# Tuning a minibinder against a bacterial response regulator

The target is a *Desulfocurvibacter africanus* response regulator with CheY-like receiver and winged-helix DNA-binding domains; the sequence here may cover just one domain.

Target sequence: MSDKPVCFVIEDEPIYVAIITEVLEKMNYQTVAAHSEKEAMSLLPRIDPALIVVDMHLHGRPRGLEIIRIIRGRSKRLGSVPIIGVSAADLCDLRPAGGNAEMNAFVSKLHLVQGLAEAVQKVA

Starting minibinder, 87 residues: SLLALLASLFKRYAKREGSGEVKFSAKQLKRVFRVFFGDGDDELSRRILKIVERKDAERKLRRLLQAIYKGEDEETIEELVRRLAEQ

Predicted complex (target, then binder):
Amino acid sequence: MSDKPVCFVIEDEPIYVAIITEVLEKMNYQTVAAHSEKEAMSLLPRIDPALIVVDMHLHGRPRGLEIIRIIRGRSKRLGSVPIIGVSAADLCDLRPAGGNAEMNAFVSKLHLVQGLAEAVQKVA
Amino acid sequence: SLLALLASLFKRYAKREGSGEVKFSAKQLKRVFRVFFGDGDDELSRRILKIVERKDAERKLRRLLQAIYKGEDEETIEELVRRLAEQ
Repeated sequence: MSDKPVCFVIEDEPIYVAIITEVLEKMNYQTVAAHSEKEAMSLLPRIDPALIVVDMHLHGRPRGLEIIRIIRGRSKRLGSVPIIGVSAADLCDLRPAGGNAEMNAFVSKLHLVQGLAEAVQKVA
Repeated sequence: SLLALLASLFKRYAKREGSGEVKFSAKQLKRVFRVFFGDGDDELSRRILKIVERKDAERKLRRLLQAIYKGEDEETIEELVRRLAEQ
């Protein structure tokens, strides 16, 4: 039985799941990945994540903030779990209403290797 | 090092394919190298990013992928990068 903390990764593109997994496993996390919003909601009750990484866009749709709100609403514990949002690029989404309270850090996919590692150290 | 982390990524991705090979499209391959080296301020990173922007990037990056995946030492890979960036 592994006693490594679990990171729940919600990301539809397999190459980004692989990159995120490599960064997190180097930081001594084990990962559980969901490749869609539907899969994420199915898996979430079966895991106890210490960290959540959410793509702000799933299948090209800006679903990340709503997914975070749903997760935060599931329980008191999930209301305070560190959540890192990742995005492919267009920081026009810098205007999330109340976004800081919903996610703990934001990382551009352009800087995913270094940026995710830094965000994890800061929030976890 | 970034090269070691990238080698680990390639091995993980090859296992998922079940073939023992790393199968990236040209676009995915360029994306991987950009993501791993795009924040680098060193000569290796600058050369890799220069390779990514060339017309023959795919051929060169696939040679790099093979060297990294096979576990060539870092000095050998750095010399290959230098040669490919100068071509």

The site has two parts. One target helix presents hydrophobic Ile15, Ala18 and Ile19, followed by acidic Glu22 and Glu25. Beside it lies the target segment from Lys109 to Gln114. The binder's first helix runs along the target helix, while its second helix and the following loop reach across to that segment.

All structures and outcomes here are computed, so every statement about binding is a prediction, not a measurement. Each design is made from, and compared with, the best so far, called the baseline.

## Phe24→Leu and Arg31→Asp

With Phe24→Leu and Arg31→Asp, the design ranks higher and becomes the baseline. In a binder loop, the smaller Leu24 still rests against target Ile15. On the second helix, Arg31 formed a salt bridge with target Glu13 and leaned on target Tyr16; Asp31 only grazes that tyrosine. Binder Val35 also loses target Ile19, so the contacts do not explain the gain.

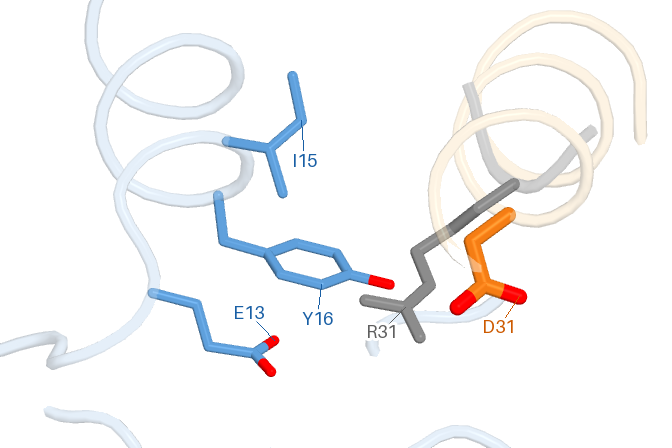
Arg31→Asp near target Glu13, Ile15 and Tyr16, with the old side chain gray, the new one orange and target residues blue. Here and below, any dashes link polar atoms that lie close in one sampled model; the description keeps to bonds found in a majority of the models.

## Leu2→Phe and Phe36→Gln

Leu2→Phe with Phe36→Gln ranks far lower, and the binder cannot be placed reliably. Leu2, on the first helix, only brushed target Val113, whereas Phe36, on the second, covered target Ile19 and Val113. A polar amide probably suits that hydrophobic patch poorly.

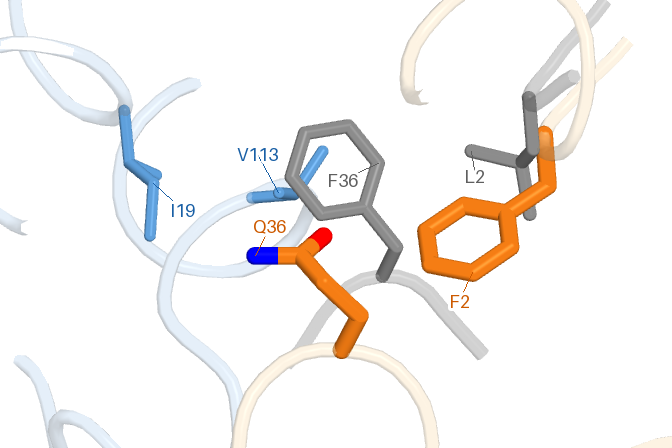
Phe36→Gln and Leu2→Phe with target Ile19 and Val113.

## Ser8→Tyr and Arg34→Gln

The modelled interaction gets much weaker with Ser8→Tyr and Arg34→Gln, leaving the binder's position uncertain. First-helix Ser8 hydrogen-bonded to target Glu22, while second-helix Arg34 scarcely reached target Leu110. Tyrosine keeps a hydroxyl but may hold it too far out.

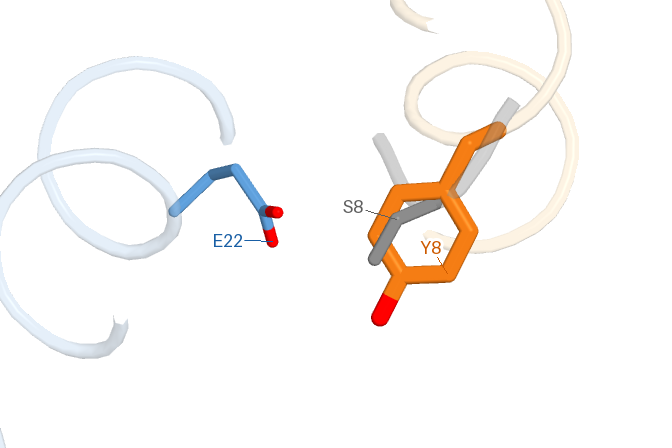
Ser8→Tyr beside target Glu22.

## Glu17→Asp and Phe36→Leu

Pairing Glu17→Asp with Phe36→Leu ranks far lower. On the first helix, Asp17 gives up a marginal contact with target Pro14. Leu36 keeps target Ile19 but loses Val113, suggesting that it is too small to span both. Other contacts shift: binder Val35 regains target Ile19, but binder Leu24 leaves target Ile15.

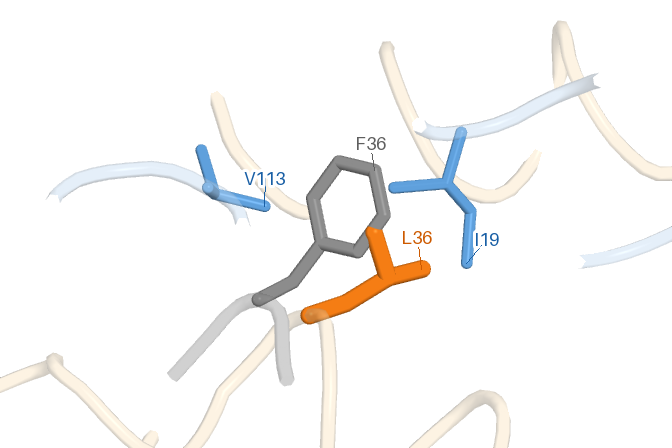
Phe36→Leu with target Ile19 and Val113.

## Leu5→Gln, Tyr13→Asn and Arg16→Asn

Together, Leu5→Gln, Tyr13→Asn and Arg16→Asn greatly weaken the modelled interaction, and no dependable arrangement emerges. Along the first helix, Leu5 lay against target Glu22, Tyr13 covered target Pro14 and Ile15, and Arg16 hydrogen-bonded to target His35. The amides plausibly sacrifice both nonpolar surface and reach.

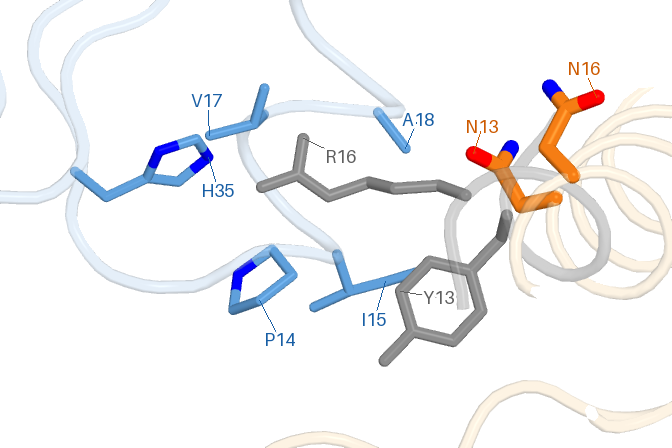
Tyr13→Asn and Arg16→Asn with target Pro14, Ile15, Val17, Ala18 and His35.

## Leu5→Glu and Asp39→Asn

The design carrying Leu5→Glu and Asp39→Asn ranks much lower. Binder position 5 moves from target Glu22 to Lys26, as its new negative charge might favor. In the binder loop, Asn39 preserves the hydrogen bond to target His111 but loses Gln114. Lost hydrophobic packing may also matter: binder Val35 leaves target Leu112, and binder Phe36 leaves target Ile19.

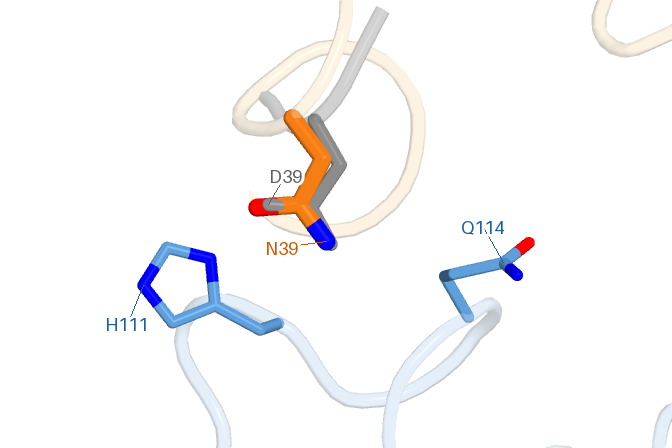
Asp39→Asn near target His111 and Gln114.

## Leu2→Gly and Leu24→Ile

After Leu2→Gly and Leu24→Ile, the modelled interaction is far weaker. Gly2 makes no lasting contact, while Ile24 still meets target Ile15. Binder Leu9 and Arg12 both lose packing against target Glu22, so flexible glycine or the differently branched isoleucine may shift the first helix.

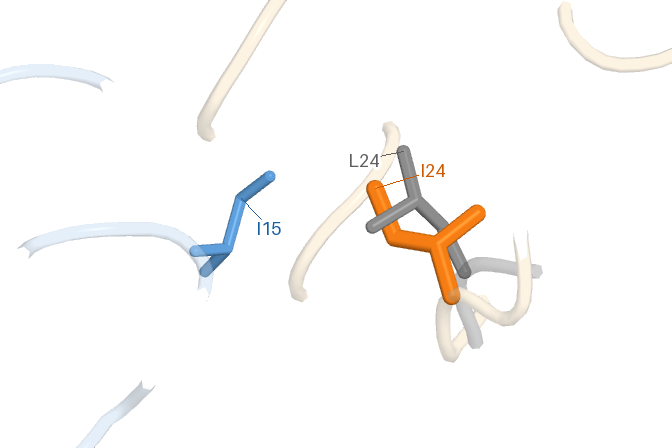
Leu24→Ile beside target Ile15.

## Leu5→Phe and Asp39→Asn

Leu5→Phe plus Asp39→Asn ranks far lower. Yet Phe5 keeps target Glu22 and adds Val23, Lys26 and Val113, and Asn39 gains a hydrogen bond to the backbone of target Leu110 while losing Gln114. Binder Arg12 slips off target Ala18, and binder Val35 off target Leu112. The new contacts apparently cannot compensate for the disturbed ones.

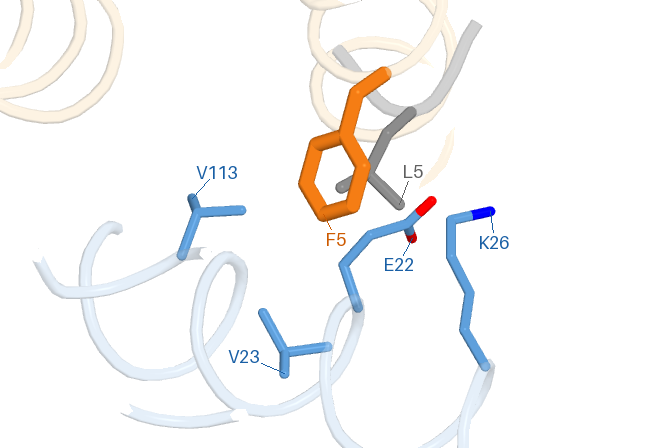
Leu5→Phe among target Glu22, Val23, Lys26 and Val113.

## Ser8→Ala and Arg12→Pro

Introducing Ser8→Ala and Arg12→Pro sharply lowers the ranking and leaves the binding geometry unresolved. Arg12 lay across target Ala18, Thr21 and Glu22 and formed salt bridges with Glu22 and Glu25. Proline removes that charge and probably distorts the helix, while alanine cannot make serine's hydrogen bond to target Glu22.

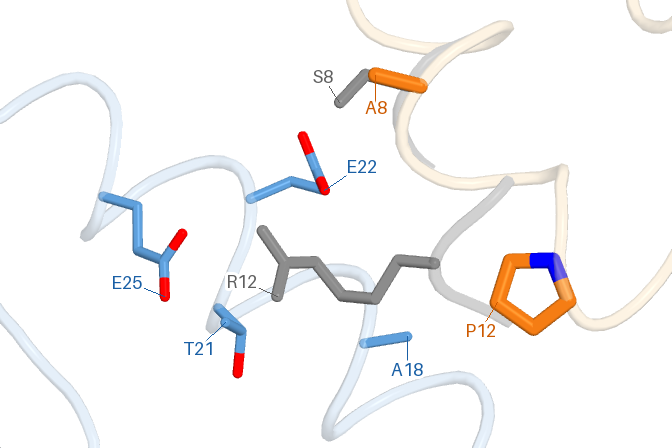
Arg12→Pro and Ser8→Ala, laid onto the baseline pose, with target Ala18, Thr21, Glu22 and Glu25.

## Ser8→Tyr and Leu24→Met

Combining Ser8→Tyr with Leu24→Met makes the modelled interaction much weaker, with no trustworthy placement. Ser8 and Leu24 had contacted target Glu22 and Ile15, respectively. Both designs containing Tyr8 fare alike, casting suspicion on the bulky ring without clearing the flexible methionine.

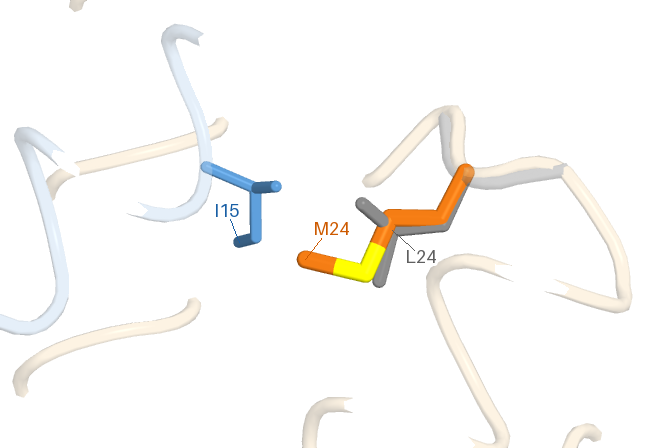
Leu24→Met, laid onto the baseline pose, beside target Ile15.

## Leu5→Gln and Val35→Ser

With Leu5→Gln and Val35→Ser, the design ranks lower. Gln5 stays against target Glu22. On the second helix, Ser35 trades packing against target Leu112 and Val113 for a hydrogen bond to the Lys109 backbone and a backbone-to-backbone bond with Val113. Binder Asp31 and Gly38 gain hydrogen bonds to target Tyr16 and His111, respectively. Because polar groups must shed water to pair, these bonds may not repay the lost packing.

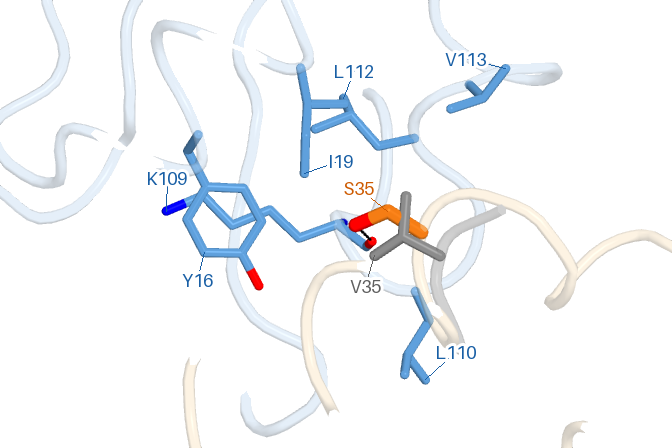
Val35→Ser with target Tyr16, Ile19, Lys109, Leu110, Leu112 and Val113.

## Leu9→Tyr, Leu24→Tyr and Arg34→Thr

The combination of Leu9→Tyr, Leu24→Tyr and Arg34→Thr ranks far lower and yields no convincing complex. First-helix Leu9 nestled against target Ala18, Ile19 and Glu22, and Leu24 against target Ile15; tyrosines may crowd these spots. Arg34 had little contact to lose, although threonine is less suited to a helix.

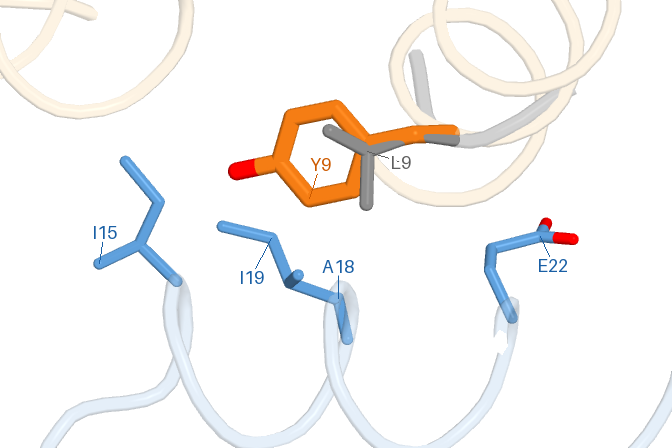
Leu9→Tyr with target Ile15, Ala18, Ile19 and Glu22.

## Ser8→Asp and Tyr13→Arg

Ser8→Asp and Tyr13→Arg leave the modelled interaction far weaker and the binder's placement in doubt. Asp8 is likely to repel target Glu22, serine's former partner. Arg13 puts a charge where tyrosine covered the target's nonpolar Pro14 and Ile15.

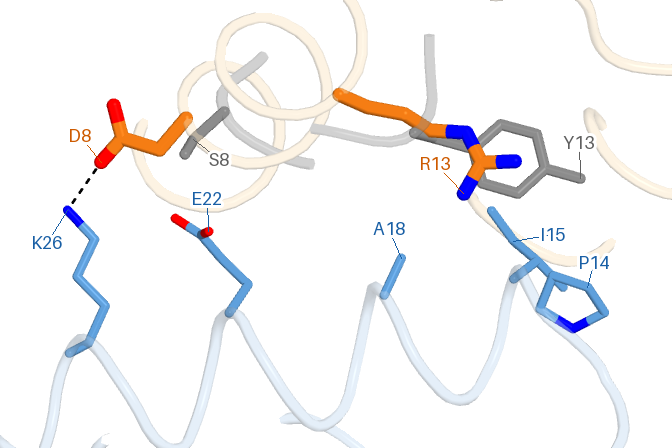
Tyr13→Arg and Ser8→Asp with target Pro14, Ile15, Ala18, Glu22 and Lys26.

## Ser8→Asp, Leu9→Tyr and Phe36→Glu

When Ser8→Asp, Leu9→Tyr and Phe36→Glu come together, the design ranks much lower and its contacts cannot be assigned reliably. Each is a plausible liability: an acid facing target Glu22, extra bulk over target Ala18 and Ile19, and a charge replacing the ring on target Ile19 and Val113.

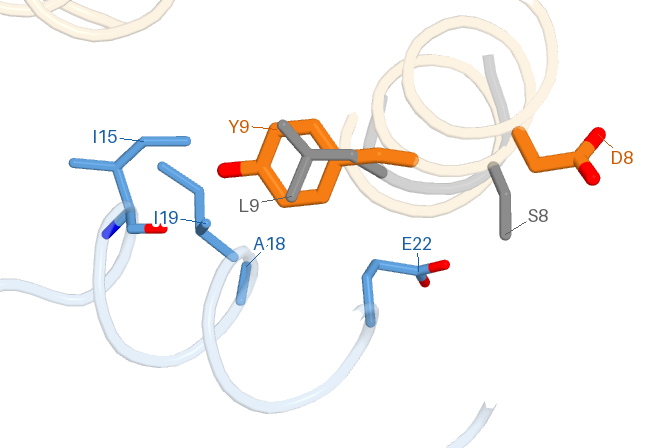
Leu9→Tyr and Ser8→Asp, laid onto the baseline pose, with target Ile15, Ala18, Ile19 and Glu22.

## Leu2→Ile and Leu9→Ile

Leu2→Ile with Leu9→Ile greatly weakens the modelled interaction. Ile2 has no persistent contact, and Ile9 retains target Ala18, Ile19 and Glu22. Elsewhere, binder Glu17 settles against target Pro14, while binder Val35 and Asp39 lose target Leu112 and Gln114, respectively. Branching closer to the backbone may alter how the binder sits.

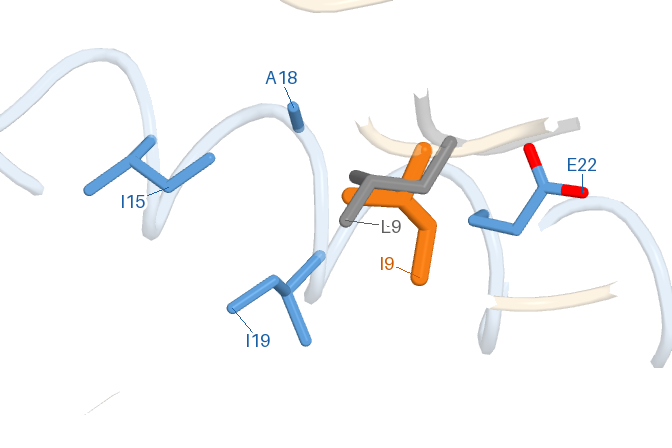
Leu9→Ile with target Ile15, Ala18, Ile19 and Glu22.

## Leu24→Gly and Val32→Leu

The Leu24→Gly and Val32→Leu design ranks far lower, with no well-defined docking. Loop residue Leu24 and second-helix Val32 both touched target Ile15. Removing one side chain and enlarging the other probably spoils the fit around it.

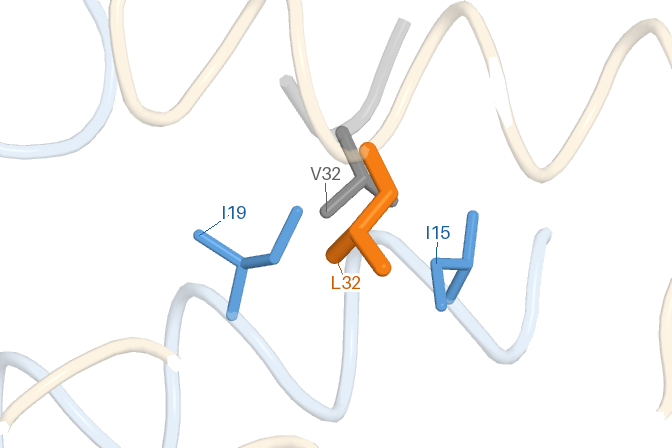
Val32→Leu near target Ile15 and Ile19.

## Ser8→Arg, Tyr13→Leu and Gly38→Gln

With Ser8→Arg, Tyr13→Leu and Gly38→Gln, the modelled interaction gets stronger, and all three mutations join the baseline. Arg8 replaces serine's hydrogen bond with salt bridges to target Glu22 and Glu25. Leu13 rests on target Ala18 instead of Pro14 and Ile15. In the loop, Gln38 reaches target Leu110, where glycine had no stable contact. Charge complementarity is an appealing explanation, but no mutation can be credited alone.

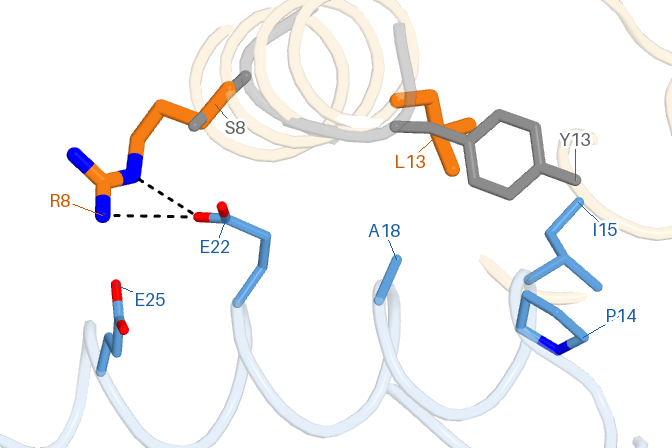
Tyr13→Leu and Ser8→Arg with target Pro14, Ile15, Ala18, Glu22 and Glu25.

## What this target wants from a binder

The best design carries Ser8→Arg, Tyr13→Leu, Phe24→Leu, Arg31→Asp and Gly38→Gln. It ranks far higher than the start, and its interface is predicted with confidence.

Final sequence: SLLALLARLFKRLAKREGSGEVKLSAKQLKDVFRVFFQDGDDELSRRILKIVERKDAERKLRRLLQAIYKGEDEETIEELVRRLAEQ

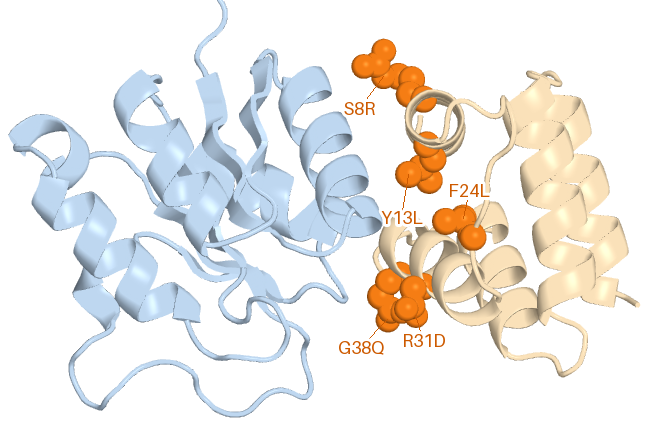
The final complex, with the target pale blue, the binder pale orange and side chains that differ from the start as orange spheres.

The predictions favor a closely fitted hydrophobic center. Binder Leu9 and Leu13 cover target Ala18, with Leu9 also reaching Ile19. Binder Leu24 and Val32, joined by Gln28, surround target Ile15. Binder Val35 and aromatic Phe36 together span target Ile19, Leu112 and Val113.

At the edges, they favor long, positive side chains at binder positions 8 and 12, facing target Glu22 and Glu25, with binder Leu5 packed alongside. In the loop, binder Asp39 hydrogen-bonds to target His111, and binder Gln38 meets target Leu110.

The predictions disfavor acids near target Glu22, polar replacements in the hydrophobic center, tyrosine at binder positions 8 or 9, and proline within the first helix. Even conservative swaps at binder positions 9, 24, 32 and 36 appear in designs that rank far lower. Since every design combines mutations, these preferences are inferences, but they point toward preserving the central packing and adding complementary contacts around it.